A binder for this site on the DUF4351 domain-containing protein from an unclassified Okeania faced a mixed chemical problem. The largely helical surface set greasy leucine, isoleucine and proline side chains among glutamines and charged groups. Covering the greasy parts can favor binding, but a polar group covered along with them loses its water and needs a new partner.

Target sequence: MSPEELEIVENRGIAMQDERGRIAYAEEQGEARGEAKGRLNQAIALVKLLIIQRFGEVSEDISSQIEGLPLADVEDLVKAFLSFNSLQDLESWLQERLI

Starting antibody Fv: VH: QVQLQQSGPGLVKPSGTLSLTCAVSGASISSLALFSWVRQSPGRGLEWIGGILNVDRKFYSPSLKSRVTMSVDQPKNQFSLHLTSVTAADTAVYYCARFTYTQSYWGQGTLVTVSS VL: DIQLTQSPSSLSVSVGDRVTITCRASQAIDYRLAWYQQKPGKAPKLLLYAADTLQSGVPSRFSGSGSGTDFTLTISSLQPEDFATYYCQHINGGVFFGGGTKVEIK

All structures and binding effects described here were computed, not measured. Residues are numbered sequentially along each chain, not by an antibody scheme. Binder residues are marked heavy-chain or light-chain, and their contact partners always belong to the target. Each round edited the current lead, initially the starting Fv, and was compared with it.

## Round 1: heavy-chain L53Y

According to the structural model, heavy-chain L53Y decreased binding to the target. The leucine, in CDR-H2, had rested against Q95, L98 and I99, whereas the tyrosine variant could not be placed with confidence. A rigid, hydroxyl-tipped ring may have fitted this mostly greasy spot poorly. Leucine stayed.

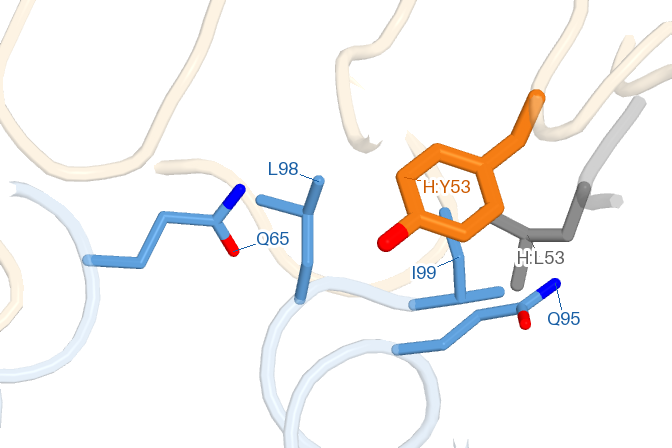
Heavy-chain L53Y near target Q65, Q95, L98 and I99, with the old side chain gray, the new one orange and target residues blue. Throughout, dashed lines are the polar contacts of just the one model drawn; the text counts only contacts that most of the models share.

## Round 2: heavy-chain T100K

Judged against the current lead, the heavy-chain T100K variant's predicted hold was far looser. The CDR-H3 threonine had lain against Q65, and no reliable pose emerged with lysine. A long, charged chain was plausibly hard to accommodate in place of a compact, neutral one. The edit was dropped.

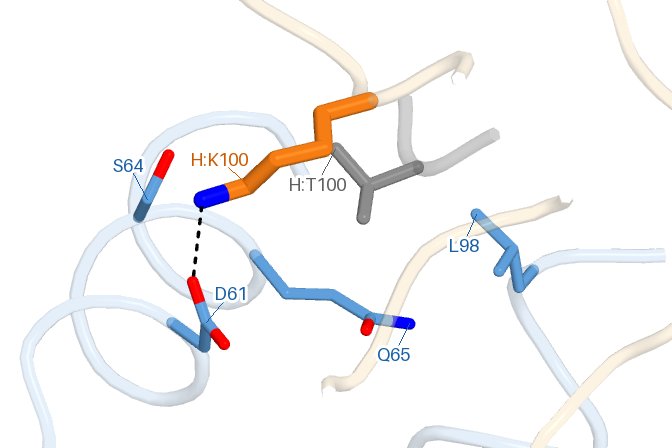
Heavy-chain T100K with target D61, S64, Q65 and L98.

## Round 3: light-chain R32N

After light-chain R32N, the predicted affinity was much lower. This CDR-L1 arginine had both touched P70 and formed a salt bridge with D73. Asparagine has neither its reach nor its charge, which may explain why the variant's placement was uncertain. Arginine was retained.

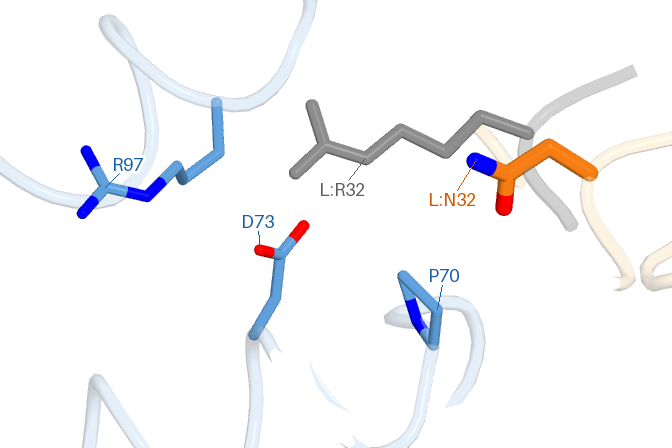
Light-chain R32N with target P70, D73 and R97.

## Round 4: heavy-chain Y101N

In the model, heavy-chain Y101N increased binding. The CDR-H3 tyrosine had leaned on R97 and L98 and hydrogen-bonded to the R97 backbone. Asparagine instead lay against Q65 and G68, and hydrogen bonds linked it to both the backbone and side chain of Q65. Light-chain T53 also gained a hydrogen bond to K37. A small amide, able to donate and accept, seemed to suit this polar stretch. The variant became the current lead.

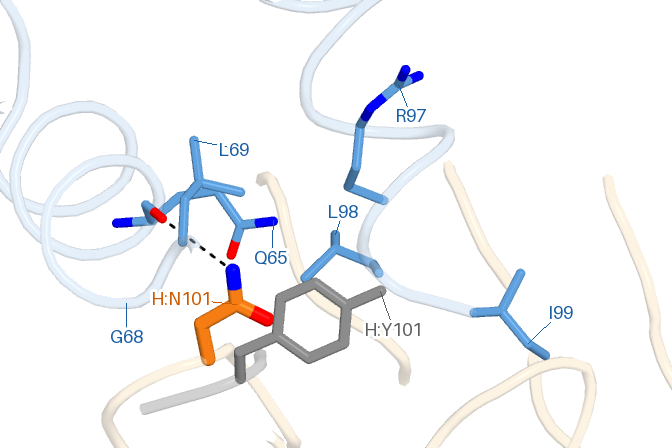
Heavy-chain Y101N with target Q65, G68, L69, R97, L98 and I99.

## Round 5: heavy-chain S31R and N54L

With heavy-chain S31R and N54L together, the modelled hold was looser than the current lead's. The CDR-H1 serine had only grazed D61, while arginine formed a salt bridge with it and a hydrogen bond to S59. In CDR-H2, leucine touched Q95 as asparagine had. Heavy-chain L34 gained L98 and heavy-chain T102 gained E67, but heavy-chain L53 lost I99. The contacts did not readily explain the decline, and neither edit could be blamed alone. Both were discarded.

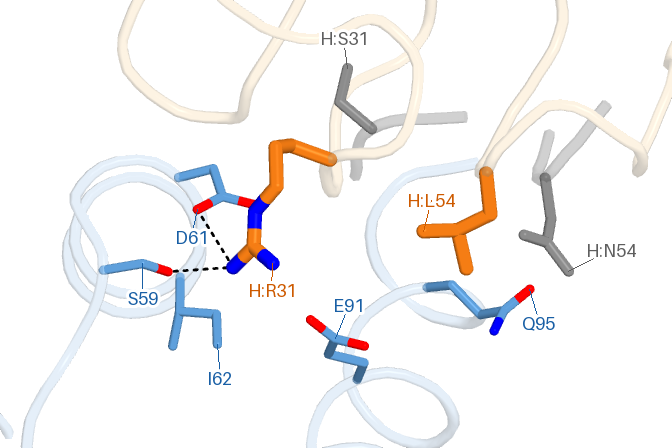
Heavy-chain S31R and N54L with target S59, D61, I62, E91 and Q95.

## Round 6: heavy-chain L32M and L34I

Following heavy-chain L32M and L34I, both in CDR-H1, the computed affinity was lower. Methionine kept leucine's contacts with Q65, L94 and Q95 but lost I62 and L98. Isoleucine at 34 added L98 to the existing I99 contact. Meanwhile, heavy-chain W48 left I99, and the heavy-chain N101 backbone lost its hydrogen bond to Q65. Both edits preserved greasiness, so shape was the likelier problem. The current lead stood.

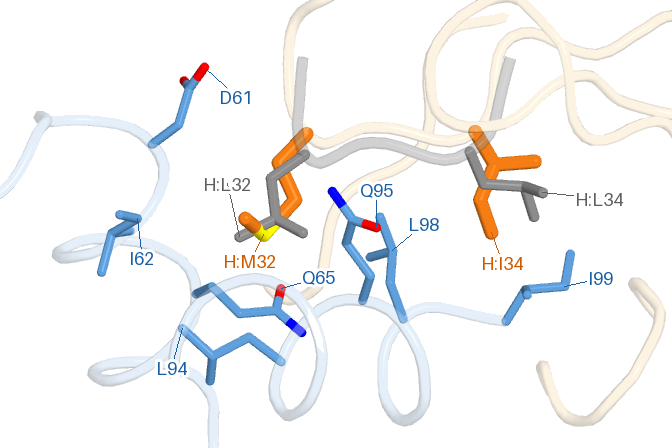
Heavy-chain L32M and L34I with target D61, I62, Q65, L94, Q95, L98 and I99.

## Round 7: heavy-chain L32I and light-chain I91F

The structural model indicated that heavy-chain L32I with light-chain I91F increased binding. Isoleucine kept I62, L94 and Q95, exchanged L98 for E91, and hydrogen-bonded to Q65 through its backbone. In CDR-L3, phenylalanine met L98 where isoleucine had met I99.

Heavy-chain L34, T100 and T102 gained contacts with L98, Q65 and G68, respectively. Heavy-chain L53 lost L98, heavy-chain N54 lost Q95, and the heavy-chain N101 backbone gave up its bond to Q65. The pair may have shared out the greasy surface more effectively, though their contributions could not be separated. Both were carried forward.

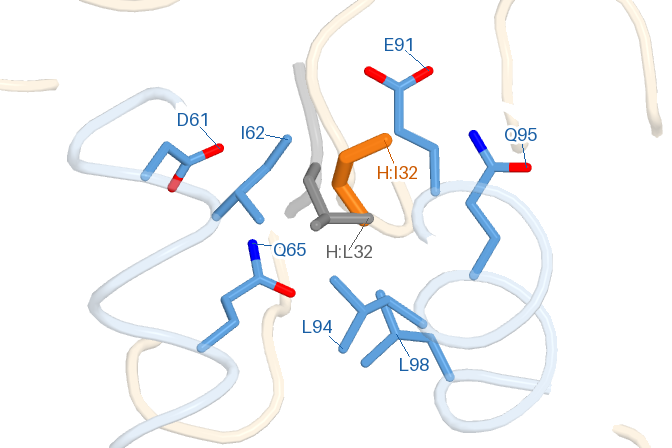
Heavy-chain L32I with target D61, I62, Q65, E91, L94, Q95 and L98.

## Round 8: light-chain Y31V

Against the current lead, the light-chain Y31V variant's predicted hold was far firmer. Tyrosine and valine both touched P70 from CDR-L1, so the visible differences lay elsewhere. Light-chain R32 regained its D73 salt bridge, which had lapsed, and was no longer close to the like-charged R97. Light-chain D52 paired with K37, and heavy-chain T102 traded its G68 contact for a hydrogen bond to S64, while heavy-chain W48 lost I99. The smaller side chain probably let the Fv settle with its charges better matched. This became the current lead.

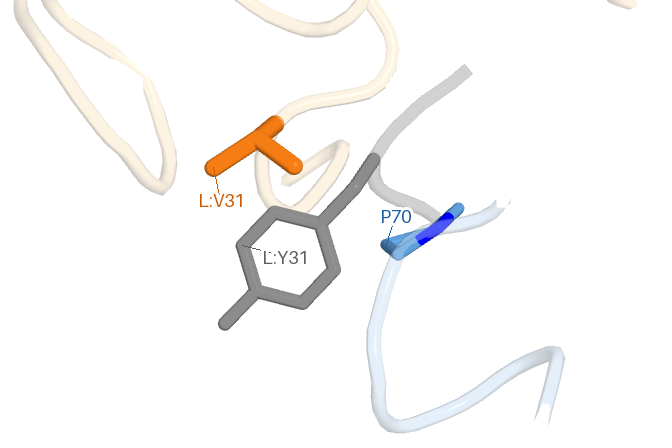
Light-chain Y31V with target P70.

## Round 9: light-chain V31Y and F91I

After light-chain V31Y and F91I, which restored the starting residues, the expected affinity was much lower. Tyrosine still touched P70, and position 91 switched from L98 back to I99. Several earlier heavy-chain contacts returned, but heavy-chain R98 lost a salt bridge with D61, heavy-chain T102 its bond to S64, and heavy-chain L53 its Q95 contact. Given round 8, the tyrosine could account for much of the decline, leaving the share of F91I unknown. Neither reversal was kept.

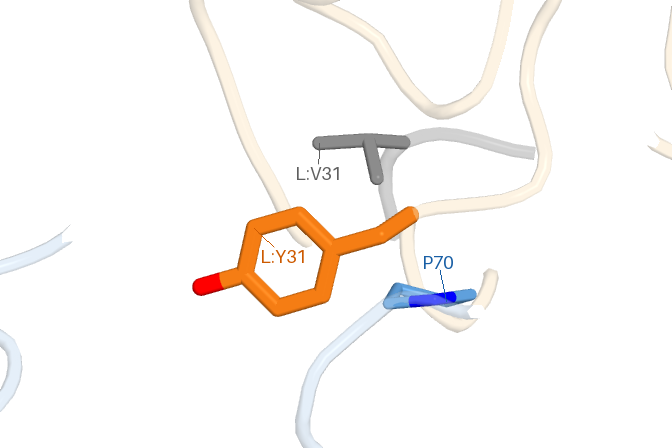
Light-chain V31Y with target P70.

## Round 10: light-chain R32F

According to the model, light-chain R32F sharply decreased binding. Arginine had engaged P70 and D73, while the phenylalanine variant had no dependable pose. An aromatic ring can stack against proline but cannot form a salt bridge. Together with round 3, this suggested that the position needed a positive charge reaching D73. Arginine stayed.

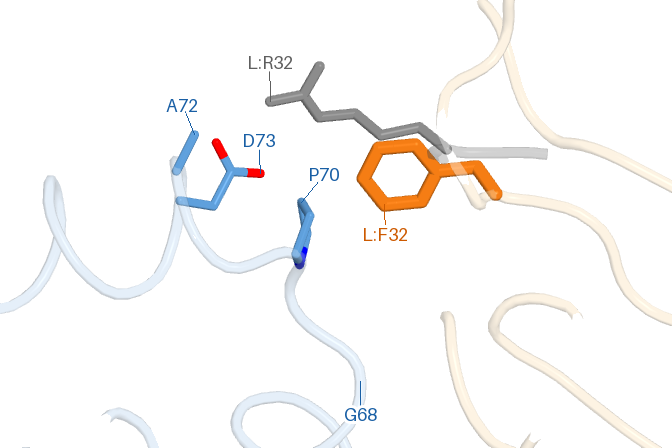
Light-chain R32F with target G68, P70, A72 and D73.

## Round 11: light-chain G93I

Compared with the current lead, the light-chain G93I variant's computed hold was far looser. The CDR-L3 glycine had made a backbone-to-backbone hydrogen bond with I99. Isoleucine touched I99 without that bond, and light-chain V31 lost P70. Glycine permits close approaches and backbone angles that a branched residue resists, which may have been what the bond required. The edit was set aside.

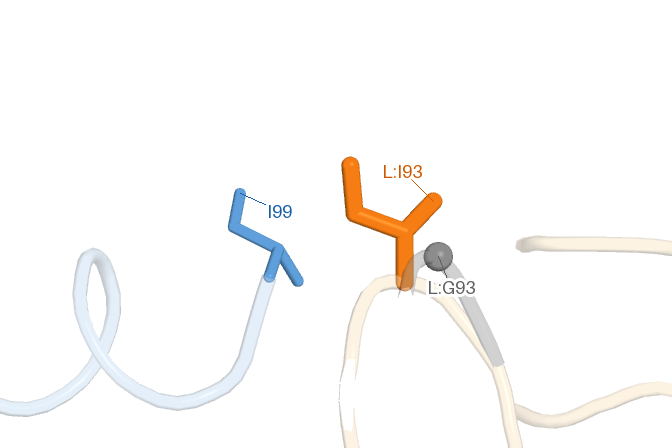
Light-chain G93I with target I99, the old binder laid onto the new pose.

## Round 12: heavy-chain L34F

With heavy-chain L34F, the predicted affinity was much lower. Leucine had contacted L98, but phenylalanine met I99 instead. Light-chain F91 made the same switch, and heavy-chain T100 lost Q65, although heavy-chain N54 gained Q95 and heavy-chain N101 gained G68. The ring may have been too bulky to preserve the fit around the target's last residues. Leucine was kept.

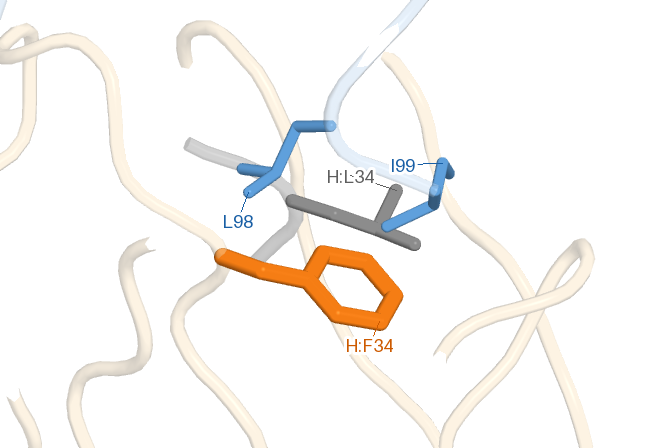
Heavy-chain L34F with target L98 and I99.

## Round 13: light-chain V31W

In the structural model, light-chain V31W greatly decreased binding. Tryptophan touched P70 just as valine had, so the contacts did not explain the loss. The result did echo tyrosine's at this position, suggesting that a large ring was unwelcome beside P70. Valine remained.

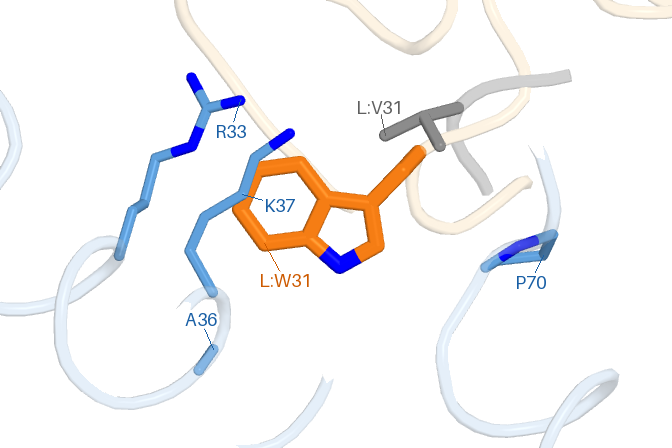
Light-chain V31W with target R33, A36, K37 and P70.

## Round 14: heavy-chain I32E

Judged against the current lead, the heavy-chain I32E variant's modelled hold was far looser. Isoleucine had nestled among I62, Q65, E91, L94 and Q95, with its backbone bonded to Q65. The glutamate variant could not be positioned reliably. A carboxylate here would probably have shed water beside greasy residues and faced the like charge of E91. The edit was dropped.

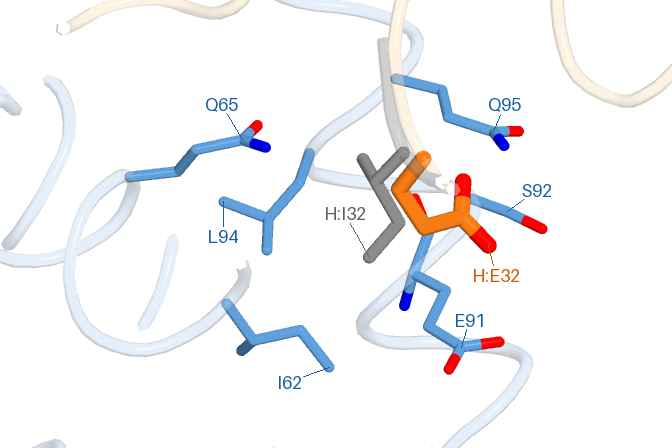
Heavy-chain I32E, laid onto the earlier design's pose, with target I62, Q65, E91, S92, L94 and Q95.

## Round 15: light-chain V31L and F91L

After light-chain V31L and F91L, the computed affinity was much lower. Leucine at 31 lost valine's P70 contact and found no steady partner, while leucine at 91 only brushed L98, which phenylalanine had lain against. Light-chain R32 exchanged its D73 salt bridge for a hydrogen bond to the R97 backbone. Heavy-chain T102 lost its bond to S64, and heavy-chain N54 gained Q95. Hydrophobicity alone seemed insufficient, though either edit could have driven the loss. Neither was adopted.

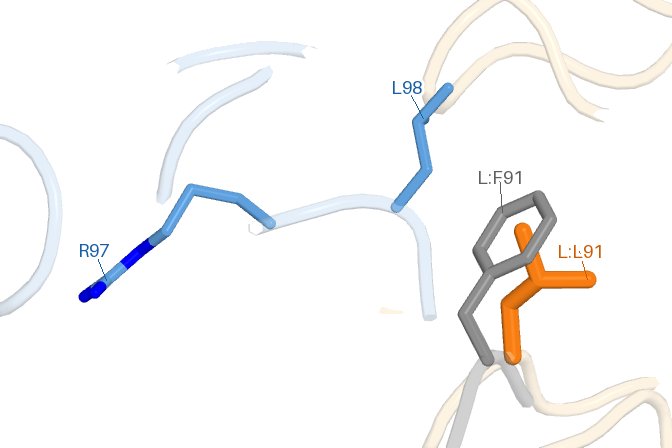
Light-chain F91L with target R97 and L98.

## Round 16: heavy-chain R98Y and light-chain N92L

The model indicated that heavy-chain R98Y with light-chain N92L greatly decreased binding. The CDR-H3 arginine had formed a salt bridge with D61, and the CDR-L3 asparagine had only skimmed I99. No trustworthy pose was found for the variant. Losing the charge pair was a plausible cause, but N92L was never tested alone. The current lead was unchanged.

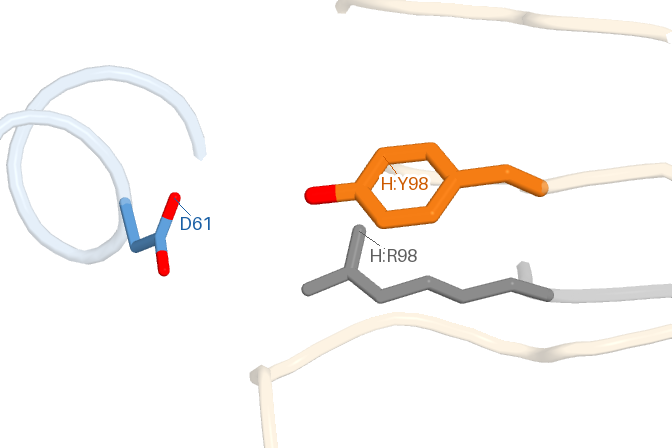
Heavy-chain R98Y with target D61.

## Round 17: heavy-chain L34Y

Relative to the current lead, the heavy-chain L34Y variant's predicted hold was far looser. Tyrosine kept leucine's L98 contact and added I99. Heavy-chain I32 also reached D61, and heavy-chain N101 gained a G68 contact and a hydrogen bond to Q65. These additions did not explain the decline. As with phenylalanine, an aromatic ring may have strained the fit. Leucine stayed.

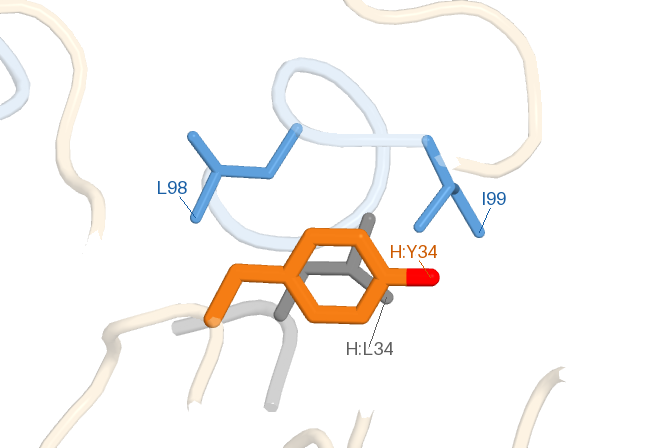
Heavy-chain L34Y with target L98 and I99.

## What this target wants from a binder

The best design came from round 8 and carried heavy-chain L32I and Y101N with light-chain Y31V and I91F. Its interface was modelled confidently, and its predicted binding was far stronger than the starting Fv's.

Final sequence: VH: QVQLQQSGPGLVKPSGTLSLTCAVSGASISSIALFSWVRQSPGRGLEWIGGILNVDRKFYSPSLKSRVTMSVDQPKNQFSLHLTSVTAADTAVYYCARFTNTQSYWGQGTLVTVSS VL: DIQLTQSPSSLSVSVGDRVTITCRASQAIDVRLAWYQQKPGKAPKLLLYAADTLQSGVPSRFSGSGSGTDFTLTISSLQPEDFATYYCQHFNGGVFFGGGTKVEIK

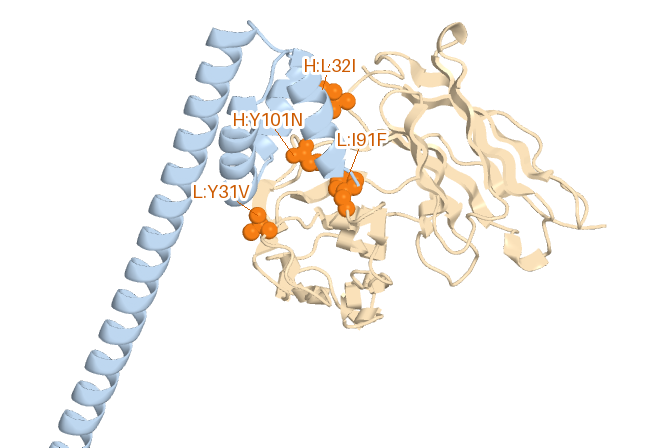
The whole final complex, with the target pale blue, the binder pale orange and side chains that differ from the start as orange spheres.

The predictions favored closely fitted hydrophobic side chains over the greasy patch: heavy-chain I32 against I62 and L94, heavy-chain L34 and light-chain F91 against L98, and heavy-chain L53 against I99, which heavy-chain F59 also touched. The isoleucine and phenylalanine edits were favored as a pair. Beside P70, light-chain 31 did best as a small valine, and glycine at light-chain 93 kept the backbone bond to I99.

Along S64 and Q65, the favored design used small polar residues, heavy-chain T100, N101 and T102. It also matched charges, pairing light-chain R32 with D73, heavy-chain R98 with D61, light-chain D52 with K37 and heavy-chain R57 with E96. Of these, only light-chain R32 was tested by single edits.

The predictions argued against aromatic rings at heavy-chain 34 and 53 and light-chain 31, glutamate at heavy-chain 32, lysine at heavy-chain 100, a branched residue at light-chain 93, and removing the charge at light-chain 32. They favored good fit and well-paired polar groups over simply adding contacts.